# Minibinder variants against CDP-4-dehydro-6-deoxyglucose reductase

The target is CDP-4-dehydro-6-deoxyglucose reductase from Burkholderiales, possibly a single domain of it.

Target sequence: MKARIEPGGFDFDTEPGLTLLQSAAAAGIELPSSCRNGTCRTCISKLRAGEVRYRIEWPGVSADEKAEGWILPCVAEPLGDVTLDVPHAFSHF

Starting minibinder, the first template: SNYNMMKKFRDIMDRYIKATGGSRDAKHMKRNFLDMMKEAVKRGKGKELEKIVNKYADKIAKLIKISPKKAEDEFNRMHLDIMILLEQQ

Structure prediction before any mutation:
């Protein structure tokens, strides 16, 4: 599966068992993060296309935010191809 | 009581929201906490939840006056404790 990061234009491979943060890191792409346990909301990003599931039941994103497409990549796993708005993402490569 | 615990939580959360200038993040934190706390009470864990609220409430109230960022960090620790409570059978 594939993830696309905008506006930076980065693409990376994803797997159903990895979080988006984990898959991005494996590809050398840095996304915002701090706690990495789903509470601090530093990684919050807008999902423009695709779907995710959470590896924890109570992520720090509200039901209203989920309905608007806000996700936490540190605990979100893709269900297929996804596109994210992450303005501060960058590639180490 | 569950009512008194929920009122105590709402009081500190509303003061935190005011201290952040009504930030979007703080308002969504409140909604997330209330949803988790409602579920914990529904699962019969109200006494355990009250212990968690009491563990954090006084420190958060003091930190709001000093550093909203440090108060946020304590709210995040409280979030983890409630998540752990909800994962127990």
């Amino acid at each position: 599966m594939k993830a696309r990061i905008e506006p930076g234009g980065f693409d990376f491979d994803t797997e159903p068992g990895l979080t988006l943060l984990q898959s991005a890191a494996a590809a050398g792409i840095e996304l915002p993060s701090s706690c990495r346990n789903g509470t601090c909301r530093t990684c919050i990003s807008k999902l423009r296309a695709g779907e995710v599931r959470y590896r924890i039941e109570w992520p720090g994103v509200s039901a209203d935010e989920k309905a608007e497409g806000w996700i936490l990549p540190c605990v979100a796993e893709p269900l297929g191809d996804v596109t994210l708005d992450v303005p501060h993402a960058f590639s180490h490569f | 009581s569950n009512y008194n615990m929920m009122k105590k939580f709402r009081d500190i959360m509303d003061r935190y929201i005011k201290a952040t200038g009504g930030s979007r993040d703080a308002k969504h934190m409140k909604r997330n906490f209330l949803d988790m706390m409602k579920e914990a009470v529904k699962r019969g864990k109200g006494k355990e939840l009250e212990k968690i609220v009491n563990k954090y409430a006084d420190k958060i109230a003091k930190l709001i006056k000093i550093s909203p960022k440090k108060a946020e960090d304590e709210f995040n620790r409280m979030h983890l404790d409630i998540m752990i409570l909800l994962e127990q059978q």

Every structure and binding outcome here comes from prediction, and none has been measured.

## D25E + M29L

With D25E + M29L, predicted affinity falls sharply. In the binder's second helix, Asp25 forms a salt bridge with target Arg41, which Met29 only grazes. Glutamate keeps the charge but adds length, and leucine replaces a flexible chain with a branched one. Either could disturb the fit near Arg41, but the variant cannot be placed reliably enough to tell.

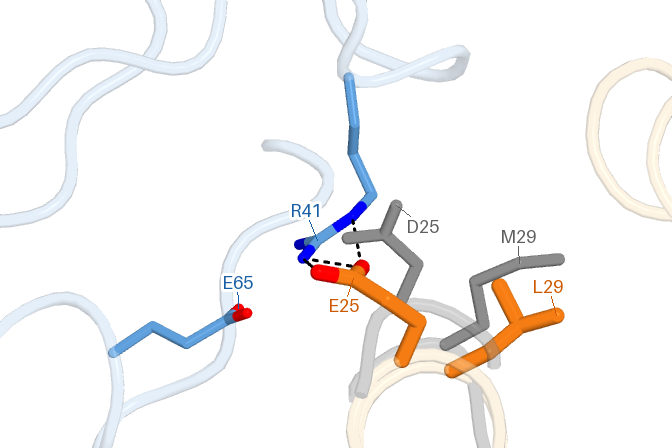
D25E + M29L near target Arg41 and Glu65, with old side chains in gray, new ones in orange and target residues in blue. Throughout, dashed lines are the polar contacts of just the one model drawn; a bond that most other predictions lack is treated as absent in the text.

## D25S + L86S

The pair D25S + L86S is computed to be strongly unfavorable. Serine at binder position 25 cannot form the salt bridge to target Arg41, and serine at 86, in the fourth helix, removes a leucine that rests against target Trp58. No dependable pose emerges, and either loss may be responsible.

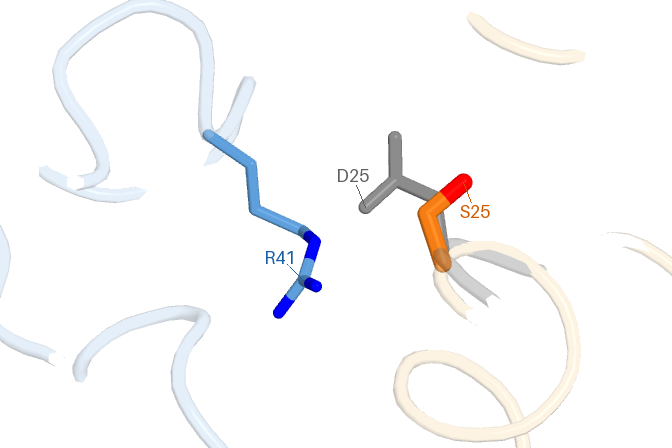
D25S beside target Arg41, with the variant laid onto the template's pose.

## D25V + L80I

D25V + L80I underperforms the template in silico. Valine offers target Arg41 no countercharge, while isoleucine shifts the branch point of binder Leu80, a fourth-helix residue lying against target Asn37 and Thr39. Both changes also introduce β-branching, which helices tend to dislike. The binding mode is uncertain, so these remain possible causes only.

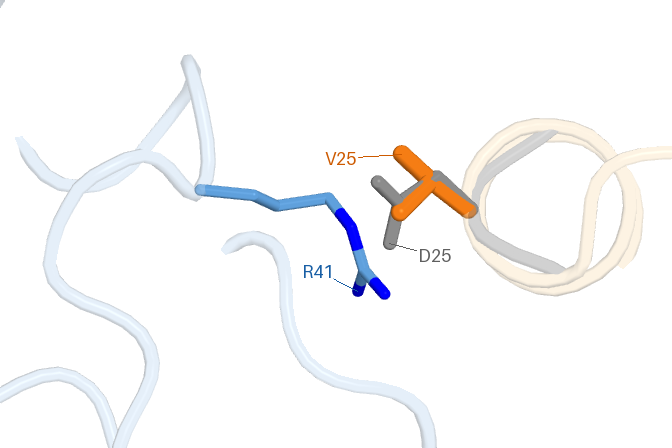
D25V and target Arg41, with the variant superimposed on the template's pose.

## R31Q + E87S

Predicted affinity increases with R31Q + E87S. In the second helix, binder Arg31 lies against target Ser62 and forms a salt bridge with Asp64. Gln31 gives up that bridge but touches and hydrogen-bonds to both residues, suggesting that a shorter, neutral amide suits this polar spot. Binder Asp25 also comes near the like-charged target Glu65, a cost the variant evidently tolerates.

Position 87 has no consistent target contact before or after, though its contribution cannot be excluded. Both changes enter the template.

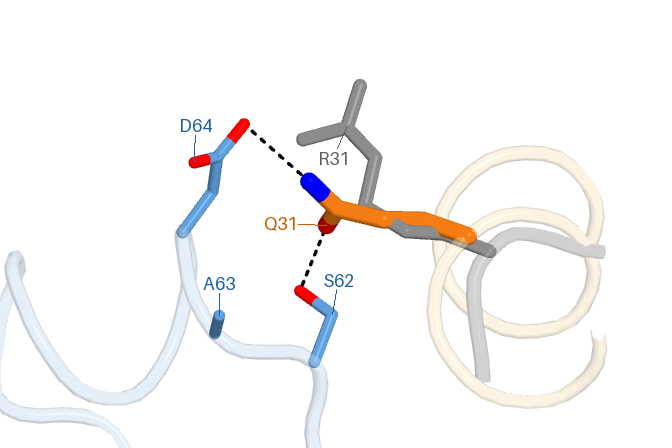
R31Q alongside target Ser62, Ala63 and Asp64.

## H28N + L86Q

For H28N + L86Q, predicted affinity is much lower. Binder His28, in the second helix, hydrogen-bonds to target Ser62 and sits against Ser62 and Glu65. Asparagine can still make hydrogen bonds but lacks the ring's surface and reach. Glutamine makes binder position 86 polar, where leucine only brushes target Glu57 and Trp58 in this template. The lost ring is a plausible cause, although the model finds no reliable pose to support it.

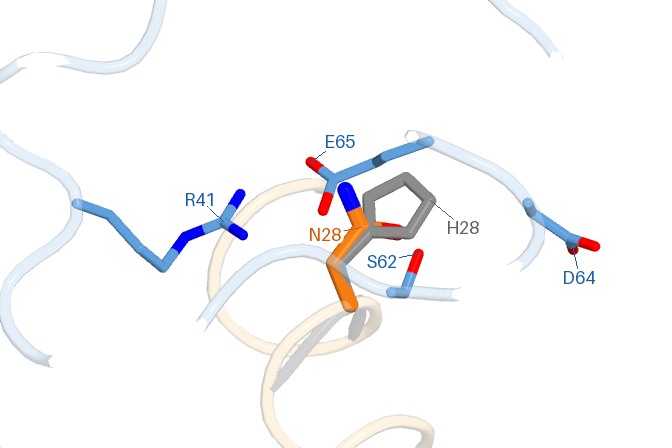
H28N among target Arg41, Ser62, Asp64 and Glu65, with the variant laid onto the template's pose.

## R15K + N54D

R15K + N54D outperforms the template in silico. Neither binder position, in the first and third helices respectively, makes a lasting target contact before or after. Elsewhere, binder Leu86 settles against target Glu57. The effect may be indirect, through the helical bundle or its overall charge, but the contacts do not explain it well. Both changes are carried forward.

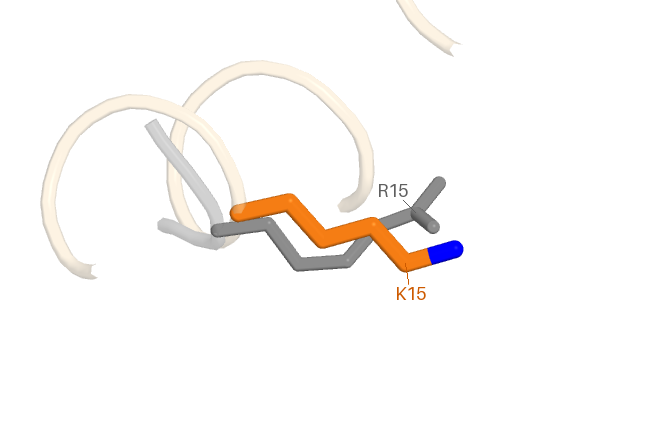
R15K, with no target residue close enough to be drawn.

## E39D + M83F

Combining E39D + M83F makes predicted affinity decrease steeply. Binder Glu39, in the second helix, lies against target Trp58, and Met83, in the fourth, fits against Ile56 and Trp58. Aspartate has less aliphatic chain to offer the indole, and a rigid phenyl ring may not fit where methionine can bend. With the docking uncertain, neither explanation can be singled out.

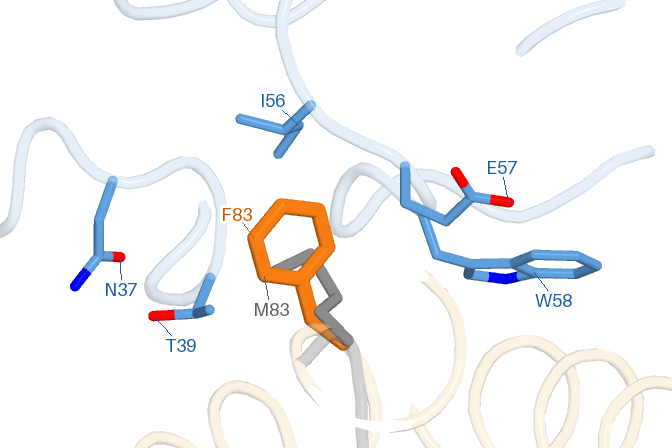
M83F near target Asn37, Thr39, Ile56, Glu57 and Trp58, with the variant overlaid on the template's pose.

## E39D + N76Q

E39D + N76Q underperforms by a wide margin in silico. Binder Asp39 still touches target Trp58 and even adds a hydrogen bond to it. Gln76, in the fourth helix, meets target Thr39 and Cys40 just as asparagine does.

The losses lie elsewhere: binder Asn32 gives up its hydrogen bond to Trp58, and Leu86 loses its packing against target Glu57. The altered side-chain lengths may shift the fit along this loop, at a cost the new hydrogen bond does not repay.

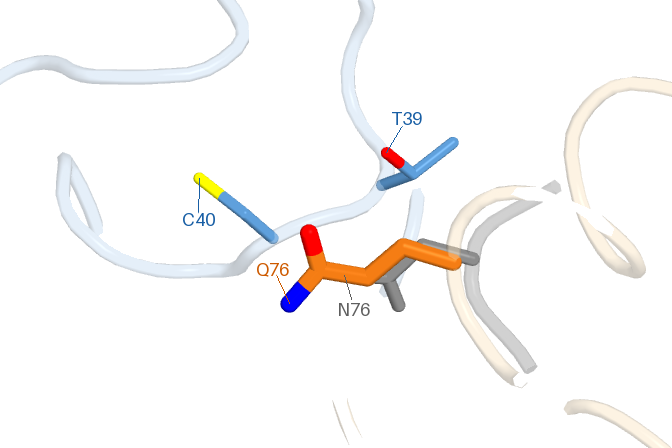
N76Q next to target Thr39 and Cys40.

## E39P + R43Y

Predicted affinity falls a long way with E39P + R43Y. Proline removes the binder glutamate that lies against target Trp58 and is likely to distort the second helix. One turn along, tyrosine cannot reproduce the salt bridge from binder Arg43 to target Glu57. The variant has no trustworthy pose, and either change could account for that.

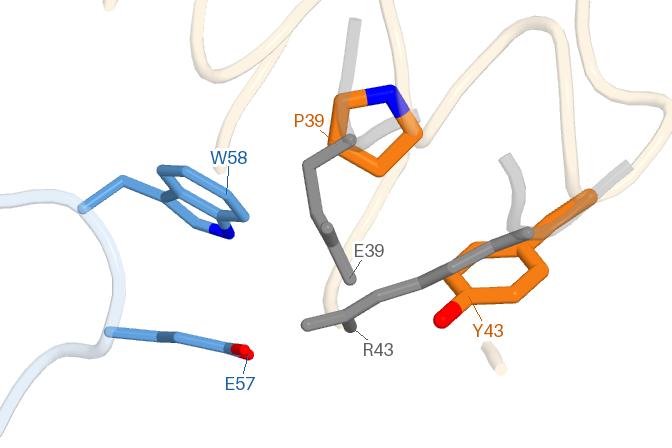
E39P + R43Y with target Glu57 and Trp58.

## H28Y + L80D

H28Y + L80D is computed to be highly unfavorable. Tyrosine puts a larger ring where binder His28 meets target Ser62 and Glu65. Aspartate puts a charge where binder Leu80 covers target Asn37 and Thr39, and burying it would probably be costly. Crowding and desolvation are both possible, but the complex is too uncertain to distinguish them.

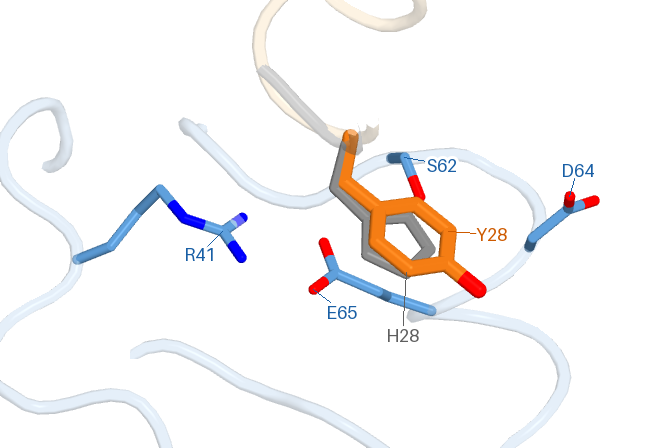
H28Y near target Arg41, Ser62, Asp64 and Glu65, with the variant laid onto the template's pose.

## M36I + E72K

With M36I + E72K, predicted affinity is lower. Binder Ile36, in the second helix, keeps methionine's contact with target Trp58. In the fourth helix, Lys72 hydrogen-bonds to the backbone of target Cys40, which glutamate hardly reaches.

Binder Asn32 gains contact with target Gly60 but loses its hydrogen bond to Trp58, and Leu86 slips from target Glu57. The same losses accompany E39D + N76Q, hinting that the fit along this loop matters more than an added bond.

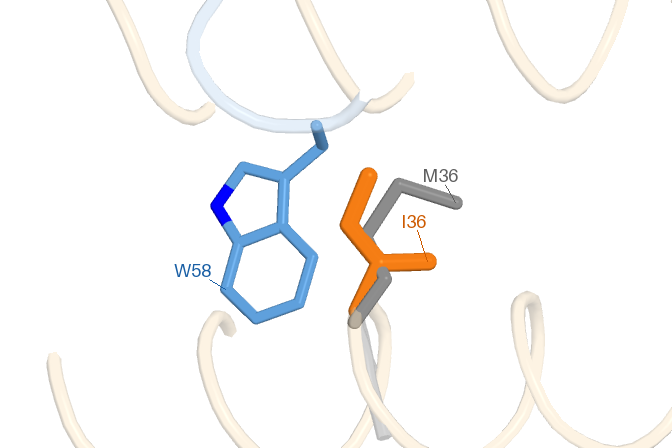
M36I against target Trp58.

## E72N + H79Y

Predicted affinity decreases with E72N + H79Y. Binder Asn72 loses glutamate's marginal contact with target Cys40. Also in the fourth helix, His79 rests on target Thr39 and hydrogen-bonds to the Trp58 backbone. Tyr79 keeps these contacts, reaches Gly60 and bonds to the Pro59 backbone.

Around it, binder Asn32 trades its hydrogen bonds with target Trp58 and Pro59 for bonds to the Gly60 and Ser62 backbone, and binder Met83 loses target Ile56. The larger ring may be displacing useful neighbors.

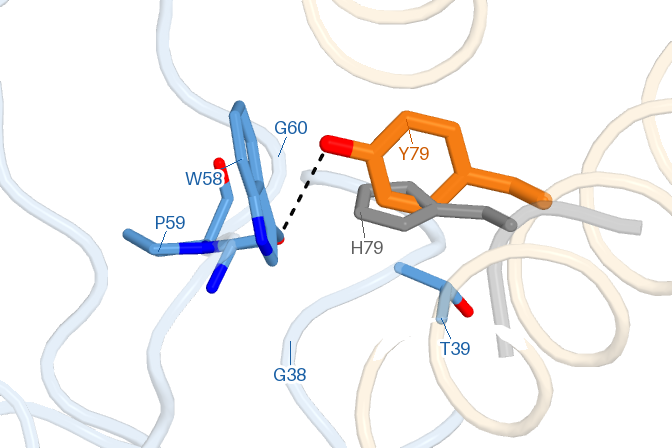
H79Y among target Gly38, Thr39, Trp58, Pro59 and Gly60.

## E39D + R43M

For E39D + R43M, predicted affinity is far below the template's. Aspartate shortens the binder side chain beside target Trp58, and methionine removes the charge that pairs with target Glu57. No convincing pose is found. Every variant carrying E39D fares much worse, which casts suspicion on it, although it never appears alone.

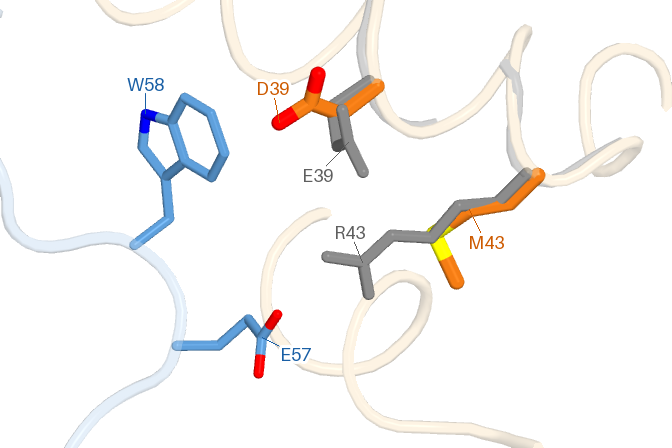
E39D + R43M beside target Glu57 and Trp58, with the variant superimposed on the template's pose.

## F33R + P68L

Predicted affinity rises with F33R + P68L. Binder Phe33, in the second helix, has no stable target contact, whereas the long polar Arg33 hydrogen-bonds to the backbone of target Thr39. Neighboring binder Asn32 now bonds to target Trp58 through its own backbone in place of its side chain, touches Gly60 and bonds to the Val61 backbone.

Binder position 68 stays off the interface, though replacing proline may steady the fourth helix. Either change could contribute, and both join the template.

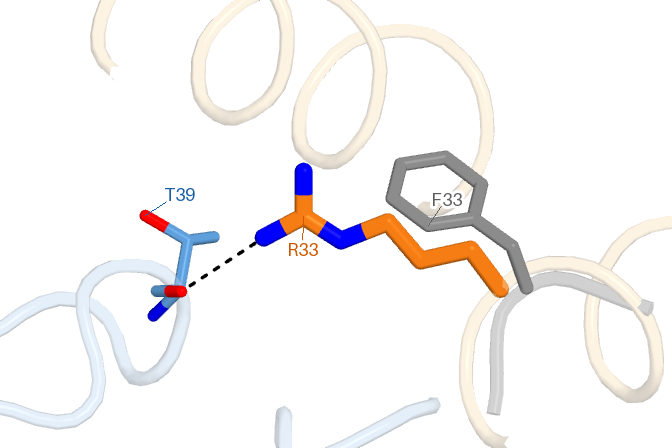
F33R and target Thr39.

## D25Q + L86V

D25Q + L86V is computed to be unfavorable. Neutral binder Gln25 only skims target Arg41, where aspartate forms a salt bridge. Leu86 lies against target Glu57 and Trp58, but the shorter valine loses Trp58 and scarcely reaches Glu57. Lost charge pairing and lost packing may both contribute.

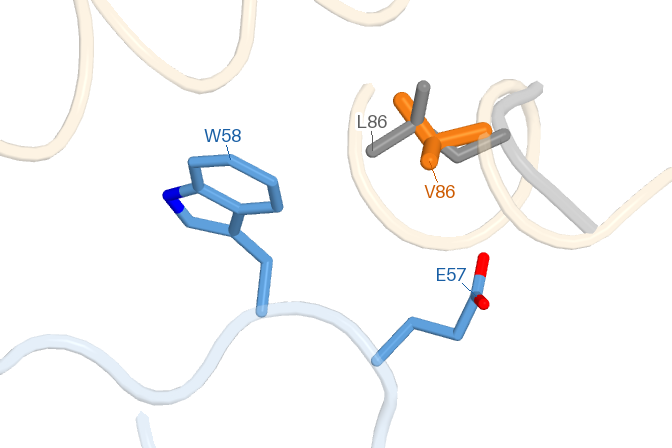
L86V near target Glu57 and Trp58.

## R43L + L86I

R43L + L86I underperforms in silico. Binder Leu43 makes no persistent target contact, so the salt bridge to target Glu57 disappears. Binder Ile86, like valine, loses target Trp58 and only grazes Glu57. Because isoleucine matches leucine in size, shape appears to matter here, although the missing bridge could explain the decline by itself.

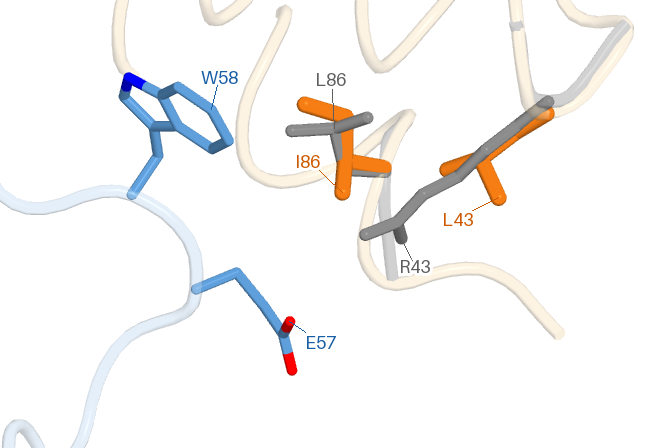
R43L + L86I with target Glu57 and Trp58.

## The resulting design

The best design overall is the F33R + P68L variant, which carries R15K + R31Q + F33R + N54D + P68L + E87S. Its predicted affinity is much higher than the starting design's, and its interface is modelled with confidence.

Final sequence: SNYNMMKKFRDIMDKYIKATGGSRDAKHMKQNRLDMMKEAVKRGKGKELEKIVDKYADKIAKLIKISLKKAEDEFNRMHLDIMILLSQQ

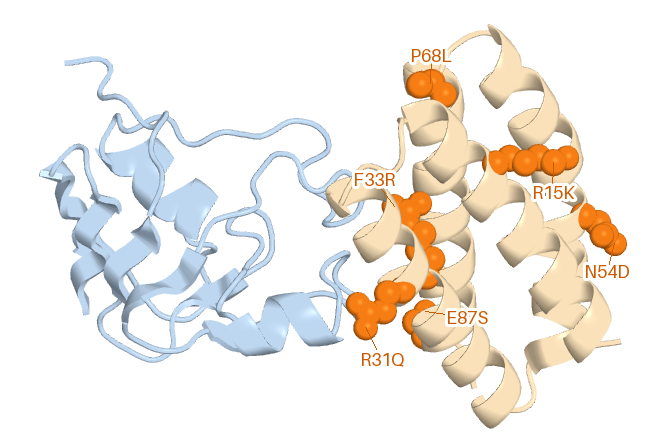
The final complex, with the target in pale blue, the binder in pale orange and side chains that differ from the start as orange spheres.

## What the predictions favor against this target

The predictions favor a binder whose second and fourth helices enclose the target loop from Ile56 to Ser62, centered on Trp58. Binder Met36, Met83, Leu86 and the aliphatic stem of Glu39 supply flexible or γ-branched packing for that tryptophan, while Asn32 and His79 hydrogen-bond to the loop's backbone. On the adjacent target loop, binder Leu80 covers Asn37 and Thr39, Asn76 adds a compact contact with Thr39, and Arg33 reaches its backbone.

The polar edges favor a short acid at binder position 25 for target Arg41 and a long base at 43 for target Glu57. Near target Ser62, Asp64 and Glu65, the preferred binder residues are histidine at 28 and neutral glutamine at 31.

Changes come in pairs throughout, so individual preferences are inferences. The predictions argue against altering Asp25, His28 or Arg43, shortening Glu39 or replacing it with proline, and putting β-branched residues at 36, 80 or 86. They also disfavor larger rings at 79 or 83, a charge at 80 and polar residues at 86. An added hydrogen bond does not ensure higher predicted affinity, particularly when the fit around target Trp58 suffers. Each improved variant keeps the residues surrounding that tryptophan and changes only positions at the rim of the interface or away from it.